How does a small helical protein hold on to a surface made mostly of aromatic and aliphatic side chains, with only scattered polar groups? Nonpolar contact rewards a close fit, while any polar group that becomes buried needs a partner to replace the water it gives up. The target here is an outer membrane protein beta-barrel domain-containing protein from Gammaproteobacteria, and the binder is a 63-residue minibinder with two helices.

Target sequence: MRKSYMLVLGACFLSASALAEGRGWVFFPAFKEGWNPHFTFAATAGYMDPDSSLGDADTTWGLQLSLDCPWFMPPKGAIRQVFNYNAYEDGKLTLQTIEMNPRYFMTITPGLILGIGPGIGYVIADADVGRDANMWALQVGADLEYRYEHLFLGLSARYQHTQQERVGIDDEGADNWLTLLKAGITF

Starting binder: DREAELQVQISVLSQFIIFKIMILVVMAGTGSPEEREKIARELREDMAELRRLVEELERVRSQ

Co-folded model of the target and the binder:
């Protein structure tokens, strides 16, 4: 099953790369002289609304690391890899998520960028009663980010669809919306 | 365009490898031993495949 997802994602990237090859894409920009990843480390706080009988919408906290994609650089805009850890707890349900969210960013005005993209996630769901589950997930989301010198601020929202494993007694999966404020530094 | 195919495959696989390492770090404190071993086994398989792909890319480039 997991190998099938890798093949599908690989096929999608191969198709896009073949179409874009003559249009100025750069592969492996991390190996080019002068490449700057713009590492950004941020703390996040926000709000998660899970589709679950075990927990209500509640506040969350997390950490984010992001960088310019070391594998692909488009001719316009930028691709950034965004790695999230997020912790949600509402009495009966704990969700820890780890996410990898590539985002295609467009510049709105100097210092302000807007990005969208898909992602993959891994959800560790602990229920007070019944079954726990570890679930792979897919998500789609958008980010608005502001950078000035080393200062980083951002907003994001994403929808996540998890594997529909049993959680607690009667729930399947932990599909959710997550909205975040982000604050940190860019190196 | 075999070189480009390999570059994409290496890129995608590298991203999954990094992601699984992050999962294992989080699971060190909270995950079940069975799930942790499953992810670790997948990571070892992915690293072996990455080695294979890199070697193949080097062969293609040396032609």
């Amino acid at each position: 099953m997991r190998k099938s997802y890798m093949l599908v994602l690989g096929a999608c990237f191969l198709s896009a790369s073949a179409l874009a090859e003559g249009r100025g894409w750069v592969f492996f920009p991390a190996f080019k002289e002068g490449w700057n990843p713009h590492f950004t480390f941020a703390a996040t706080a926000g709000y998660m609304d899970p589709d679950s009988s075990l927990g209500d919408a509640d506040t969350t906290w997390g950490l984010q690391l992001s960088l310019d994609c070391p594998w692909f650089m488009p001719p316009k805009g930028a691709i950034r890899q965004v790695f999230n850890y997020n912790a949600y707890e509402d009495g009966k349900l704990t969700l820890q998520t780890i996410e990898m969210n590539p985002r295609y960013f467009m510049t709105i005005t100097p210092g302000l960028i807007l990005g969208i993209g898909p992602g993959i996630g891994y959800v560790i769901a602990d229920a007070d009663v019944g079954r726990d589950a570890n679930m792979w997930a897919l998500q789609v989301g958008a980010d608005l980010e502001y950078r000035y010198e080393h200062l980083f601020l951002g907003l994001s929202a994403r929808y996540q669809h998890t594997q529909q494993e049993r959680v607690g007694i009667d729930d399947e999966g932990a599909d959710n919306w997550l909205t975040l404020l982000k604050a940190g530094i860019t190196f | 365009d075999r070189e480009a195919e390999l570059q994409v495959q290496i890129s995608v696989l590298s991203q999954f490898i990094i992601f699984k390492i992050m999962i294992l770090v989080v699971m060190a404190g909270t995950g079940s031993p069975e799930e942790r071993e499953k992810i670790a086994r997948e990571l070892r398989e992915d690293m072996a495949e990455l080695r294979r792909l890199v070697e193949e890319l080097e062969r293609v480039r040396s032609q």

Nothing here is measured: the structures are predictions, and each effect comes from comparing modelled interfaces. Every round mutates the parent, meaning the best design so far, and is judged against it.

Round 1 combines S14T+I23K+E35H and is predicted to be severely damaging. In the parent, binder S14 rests on target W71, I23 on target Y122 and W136, and E35 of the second helix on target N134. The variant has no reliable placement on the target. A charged lysine against two aromatic rings is a plausible culprit, but the three mutations cannot be separated.

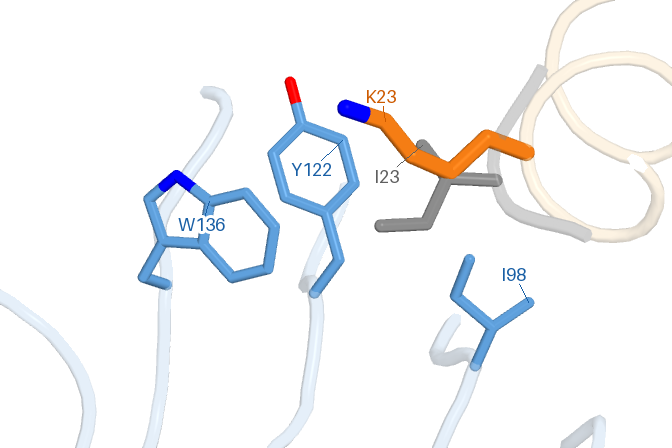
I23K beside target I98, Y122 and W136, with the old side chain in gray, the new one in orange and target residues in blue. In every panel, a dashed line is a polar contact in that particular model; the text follows the consensus of the predictions, so the two can differ.

In round 2, Q7D+V26I is predicted to be damaging. Binder Q7 originally touches target F28, and V26, further along the first helix, touches target Y85 and I98. Again the complex is too uncertain to read new contacts. Aspartate brings charge near a phenyl ring and isoleucine needs more room than valine, so either could be responsible.

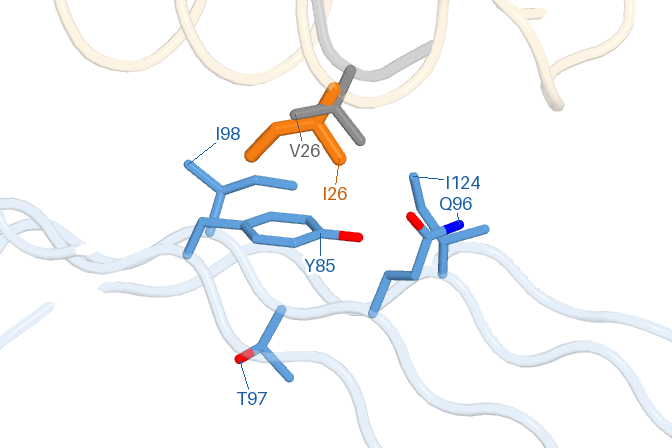
V26I, superposed on the parent's pose, with target Y85, Q96, I98 and I124.

Round 3 makes Q15R alone, with a heavily damaging predicted effect. The parent's Q15 lies against target W71 and M100 and hydrogen bonds to target Q81. With arginine, no dependable arrangement emerges. Its longer, charged side chain is probably hard to house in these largely nonpolar surroundings.

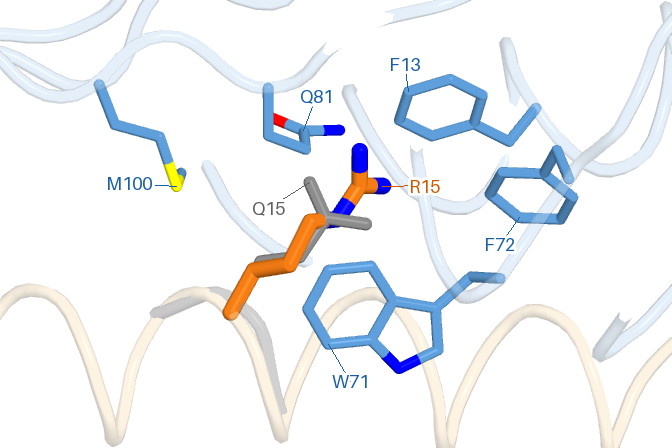
Q15R, overlaid on the parent's pose, among target F13, W71, F72, Q81 and M100.

Round 4 tries Q15L at the same position, and this is predicted to be damaging, though less so than arginine. Leucine keeps the contacts with target W71 and M100 and touches Q81, but it cannot form the hydrogen bond. The comparison suggests that filling this space does part of the job and pairing with Q81 adds to it.

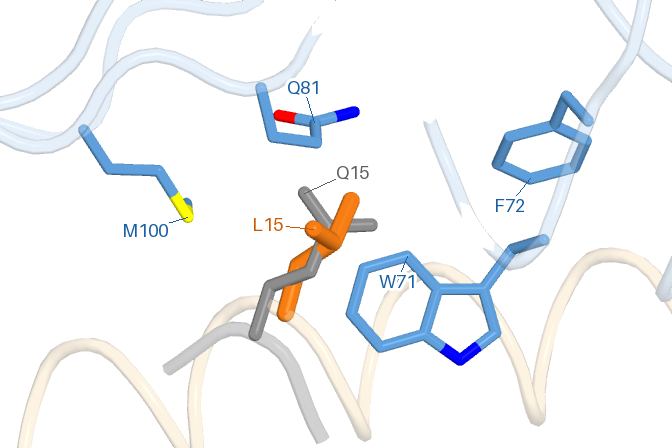
Q15L with target W71, F72, Q81 and M100.

K20H, in round 5, is predicted to be advantageous. Binder K20 contacts target W136, whereas histidine contacts both W136 and target R2. On the binder's second helix, E42 and D46 also gain salt bridges to R2. A reasonable inference is that removing the lysine's positive charge lets the arginine approach these acids. K20H enters the parent.

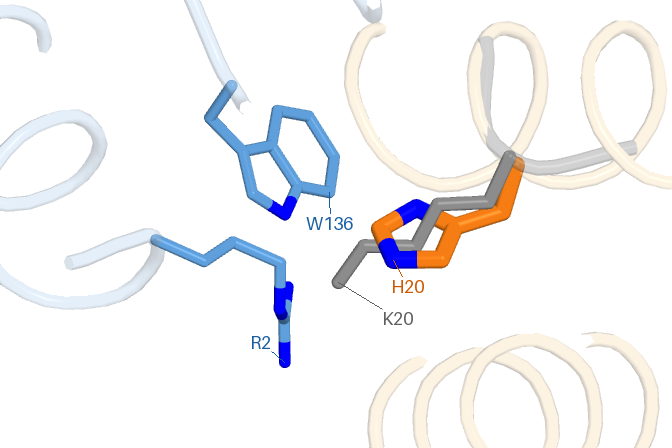
K20H with target R2 and W136.

Round 6 introduces A4E+S11G, a pair predicted to be advantageous. Binder A4 has no lasting contact, but E4 hydrogen bonds to target S17 and lies against F27. Binder S11 sits on target W71 and F72, which glycine only grazes. Nearby, binder Q7 and V8 now reach target F27, and I10 reaches F28. Glycine usually costs helix stability, yet it may let this helix settle closer to the rings. Both mutations are kept, and the credit cannot be divided.

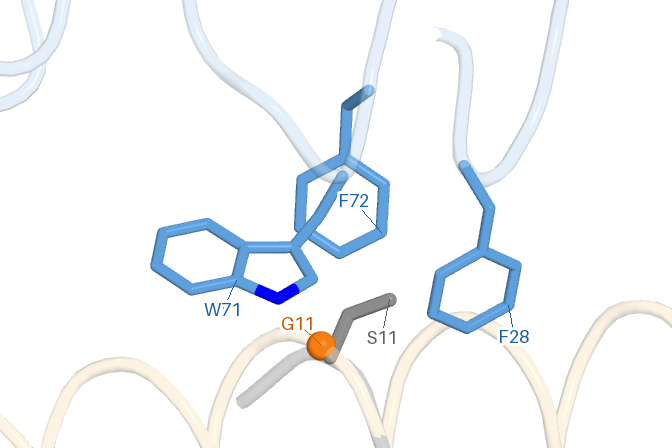
S11G with target F28, W71 and F72.

For M22D+D46N in round 7, the predicted effect is strongly damaging. Binder M22 lies on target F83 and I98 in the parent. The variant adopts a different pose, in which D22 hydrogen bonds to target Q81 and touches M100, while N46 lacks the salt bridge that D46 makes to target R2. The new hydrogen bond apparently cannot repay the lost nonpolar contact and charge pair.

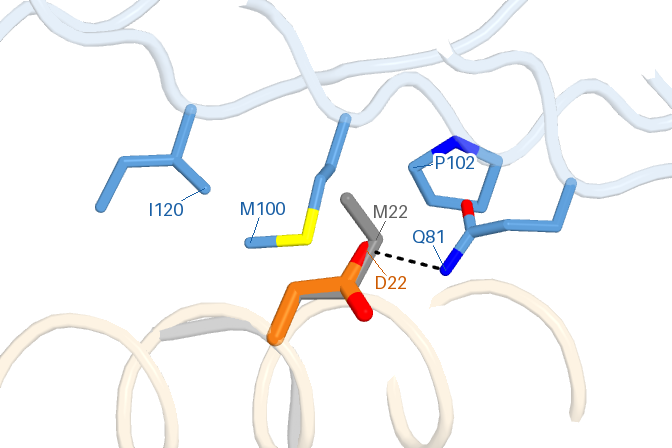
M22D with target Q81, M100, P102 and I120, the parent binder superposed on the new pose.

Round 8, F19R, is predicted to be very damaging. Binder F19 occupies a broad patch on the target's strands, formed by I98, E99, M100, I120, G121, Y122 and W136. The arginine variant cannot be placed with confidence. A flexible, charged side chain is likely a poor substitute for a compact ring here, even with E99 nearby.

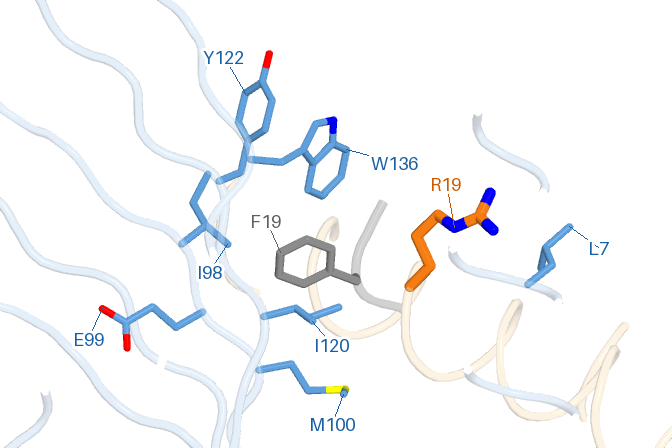
F19R with target I98, E99, M100, I120, Y122 and W136.

In round 9, I39G is predicted to be highly damaging. Binder I39 reaches from the second helix to target Y122, and glycine gives up that contact. Binder M27 gains contact with target Y122 and I124, but packing is lost between binder Q15 and target Q81, I18 and F83, and H20 and R2. Such scattered changes suggest that I39 also supports the alignment of the binder as a whole.

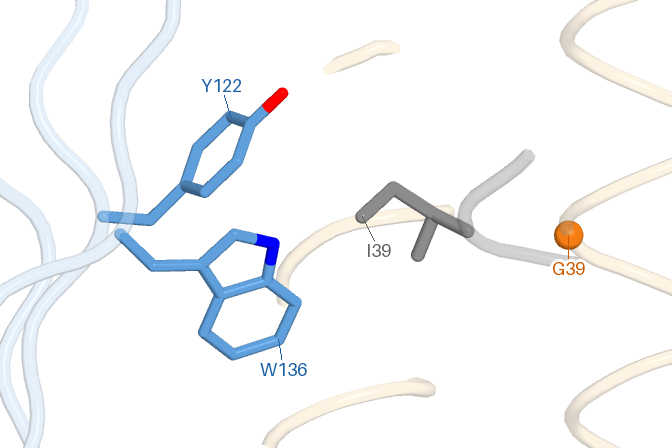
I39G with target Y122 and W136.

Round 10 pairs E4V+V12F and is predicted to be tolerated, with essentially no change. Valine 4 keeps the contact with target F27 but drops the hydrogen bond to S17. Binder position 12 moves from target M6 and L9 to G10 and F13. Binder Q15 loses its packing against target Q81, F16 its contact with Y5, and E45 a salt bridge to R2. Gains and losses may simply cancel, and the parent stays as it is.

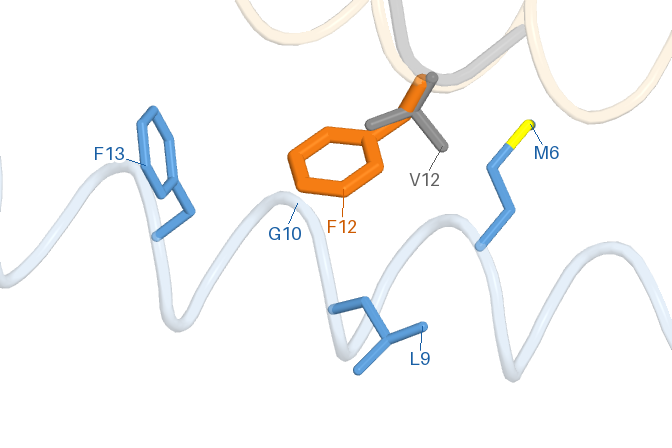
V12F with target M6, L9, G10 and F13.

Q7G is the mutation in round 11, and it is predicted to be damaging. Binder Q7 lies against target F27 and F28, whereas glycine hardly reaches F28 and leaves F27 altogether. The salt bridge from binder E45 to target R2 also disappears. Glutamine is polar at its tip, but its length evidently offers useful surface to these rings.

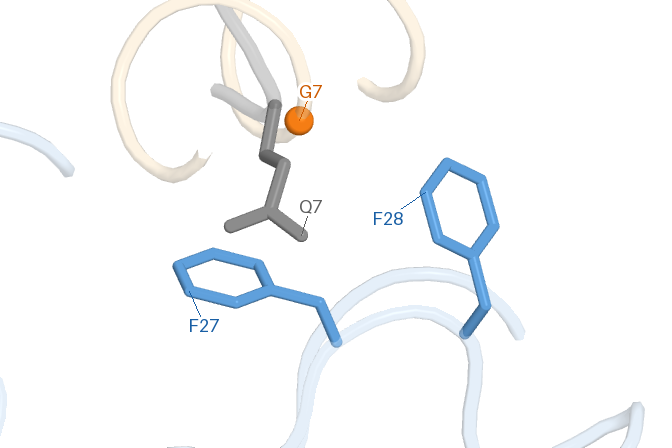
Q7G with target F27 and F28.

Round 12 returns to position 15 with Q15V, predicted to be severely damaging. In place of glutamine's contacts with target W71, Q81 and M100, there is no trustworthy pose. Valine cannot hydrogen bond through its side chain, and it is shorter than leucine and less suited to a helix. Together, the substitutions here point to a need for both reach and a neutral polar tip.

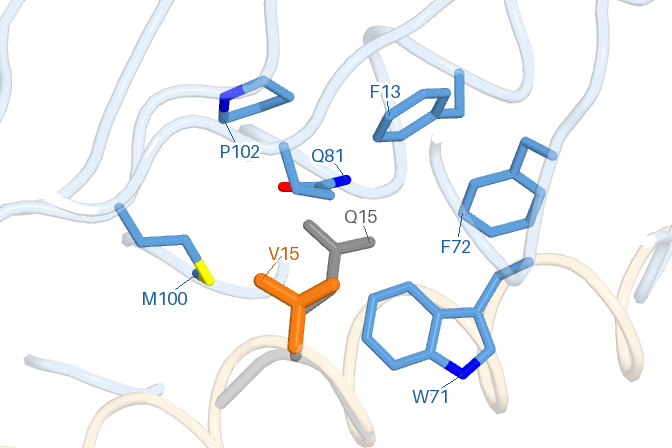
Q15V, overlaid on the parent's pose, with target W71, F72, Q81 and M100.

In round 13, L13Q proves strongly damaging in the prediction. Binder L13 only brushes target M6, yet the glutamine variant has no settled position on the target. So slight a contact does not explain the result, though the leucine might help hold the binder's own helices together.

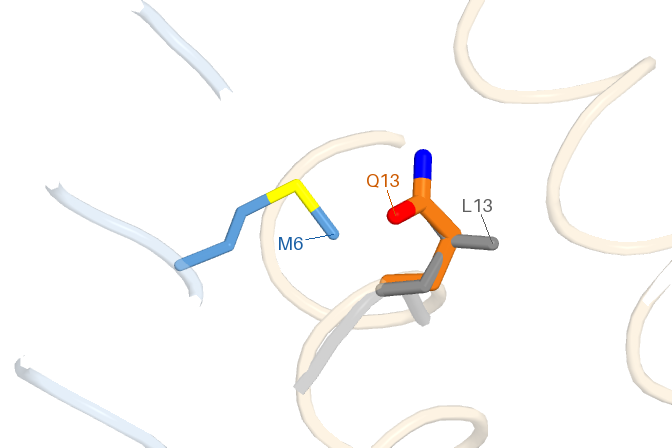
L13Q with target M6.

Round 14 tests M27Y, which is predicted to be heavily damaging. Binder M27 lies just within reach of target Y122, I124 and N134. Tyrosine packs against Y122 and hydrogen bonds to both Y122 and N134, while packing is lost between binder E35 and target N134 and between Q15 and Q81. The bulky ring may be pushing its neighbours out of place. New hydrogen bonds do not guarantee a better interface.

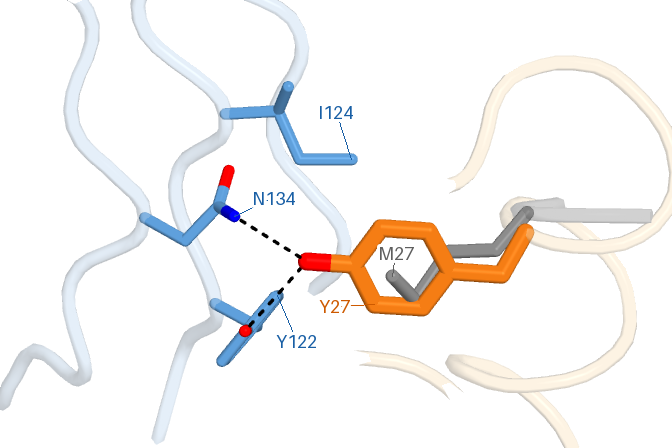
M27Y with target Y122, I124 and N134.

With S32K, round 15 is predicted to be advantageous. Binder S32, in the loop between the helices, makes no persistent contact, while lysine forms a salt bridge to D132 in a target loop. At this edge of the site, a charge can presumably find its partner while remaining partly in water. The parent takes on S32K.

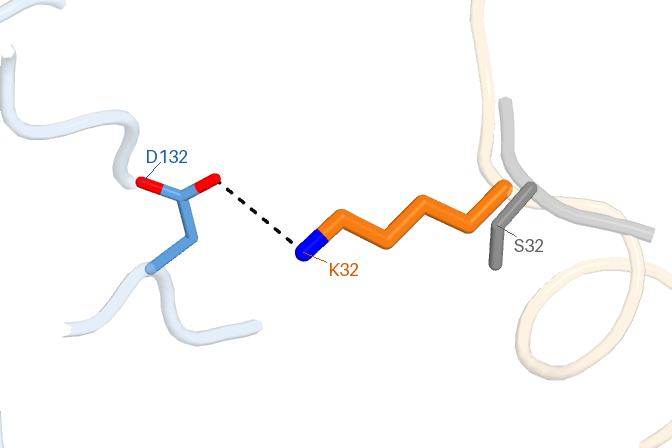
S32K with target D132.

Round 16 brings E4V+I18V+F19H, together predicted to be advantageous. Binder V4 keeps target F27 without the bond to S17, and V18 retains isoleucine's contacts with target W71 and F83. H19 still lies on target I98, M100, I120 and G121, gives up E99, Y122 and W136, and gains a hydrogen bond to the backbone of I98. Binder V8 trades target F27 for F13, and I23 gains I98.

Unlike arginine, histidine preserves a compact ring at position 19 and can stay neutral, which may be why it fits. No mutation is isolated here, and all three are carried forward.

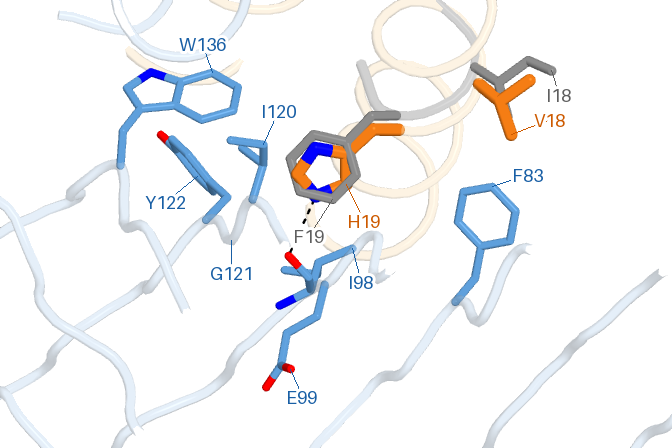
F19H and I18V with target F83, I98, I120, G121, Y122 and W136.

In round 17, S14Q+M27L+K38E is predicted to be very damaging. In the parent, binder S14 touches target W71, M27 skims target Y122, I124 and N134, and K38 has no regular partner. The variant yields no credible complex. Both rounds that enlarge S14 fare badly, which hints at limited room beside W71, but each includes other mutations.

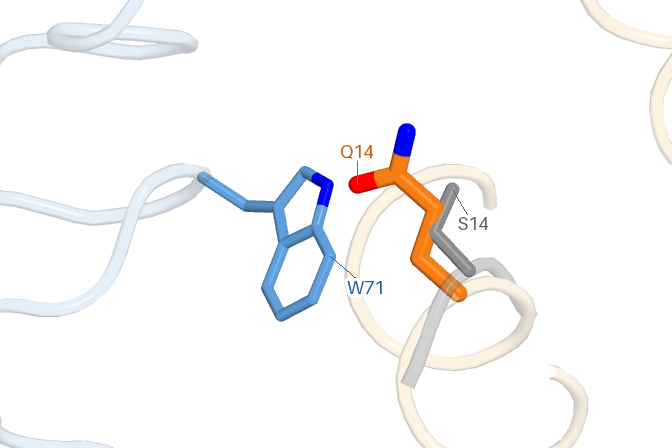
S14Q, superposed on the parent's pose, beside target W71.

Round 18 applies E35A+A48V to the second helix, and the pair is predicted to be tolerated, leaving the design about level with the parent. Alanine 35 keeps only a trace of glutamate's contact with target N134, and position 48 stays clear of the target with either side chain. The N134 contact therefore seems dispensable. Neither mutation is adopted.

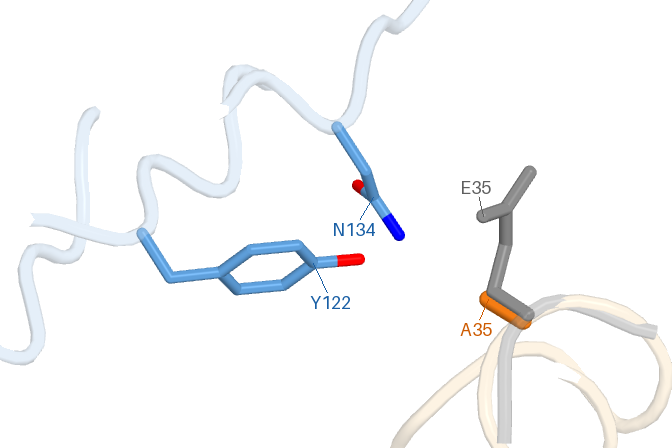
E35A with target Y122 and N134.

The best design is the one from round 16. It differs from the start by A4V+S11G+I18V+F19H+K20H+S32K and is predicted to be far better, with a confidently modelled interface.

Final binder: DREVELQVQIGVLSQFIVHHIMILVVMAGTGKPEEREKIARELREDMAELRRLVEELERVRSQ

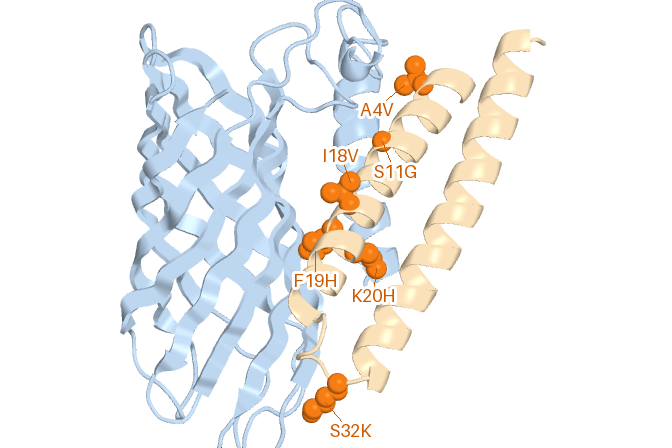
The whole final complex, with the target in pale blue, the binder in pale orange and side chains that differ from the start as orange spheres.

The predictions favor a first helix that lays mostly uncharged side chains along the target's nonpolar face. Binder position 15 prefers glutamine, paired with target Q81, and position 19 a ring, with histidine able to bond to the backbone of target I98. Position 7 needs enough length to reach target F27 and F28. The best design also has small residues at 11 and 14 beside target W71, and nonpolar ones at 18, 22, 23 and 26 over the target's strands, although these are only varied in combination. Binder L13 and I39 are best left in place.

Charge is favored at the margins, with binder K32 facing target D132, and binder E42 and D46 facing target R2 alongside H20. The predictions argue against arginine at 15 or 19, glycine at 7 or 39, tyrosine at 27 and, more tentatively, charges at 22 or 23. A new polar contact appears most useful when it leaves the surrounding packing intact.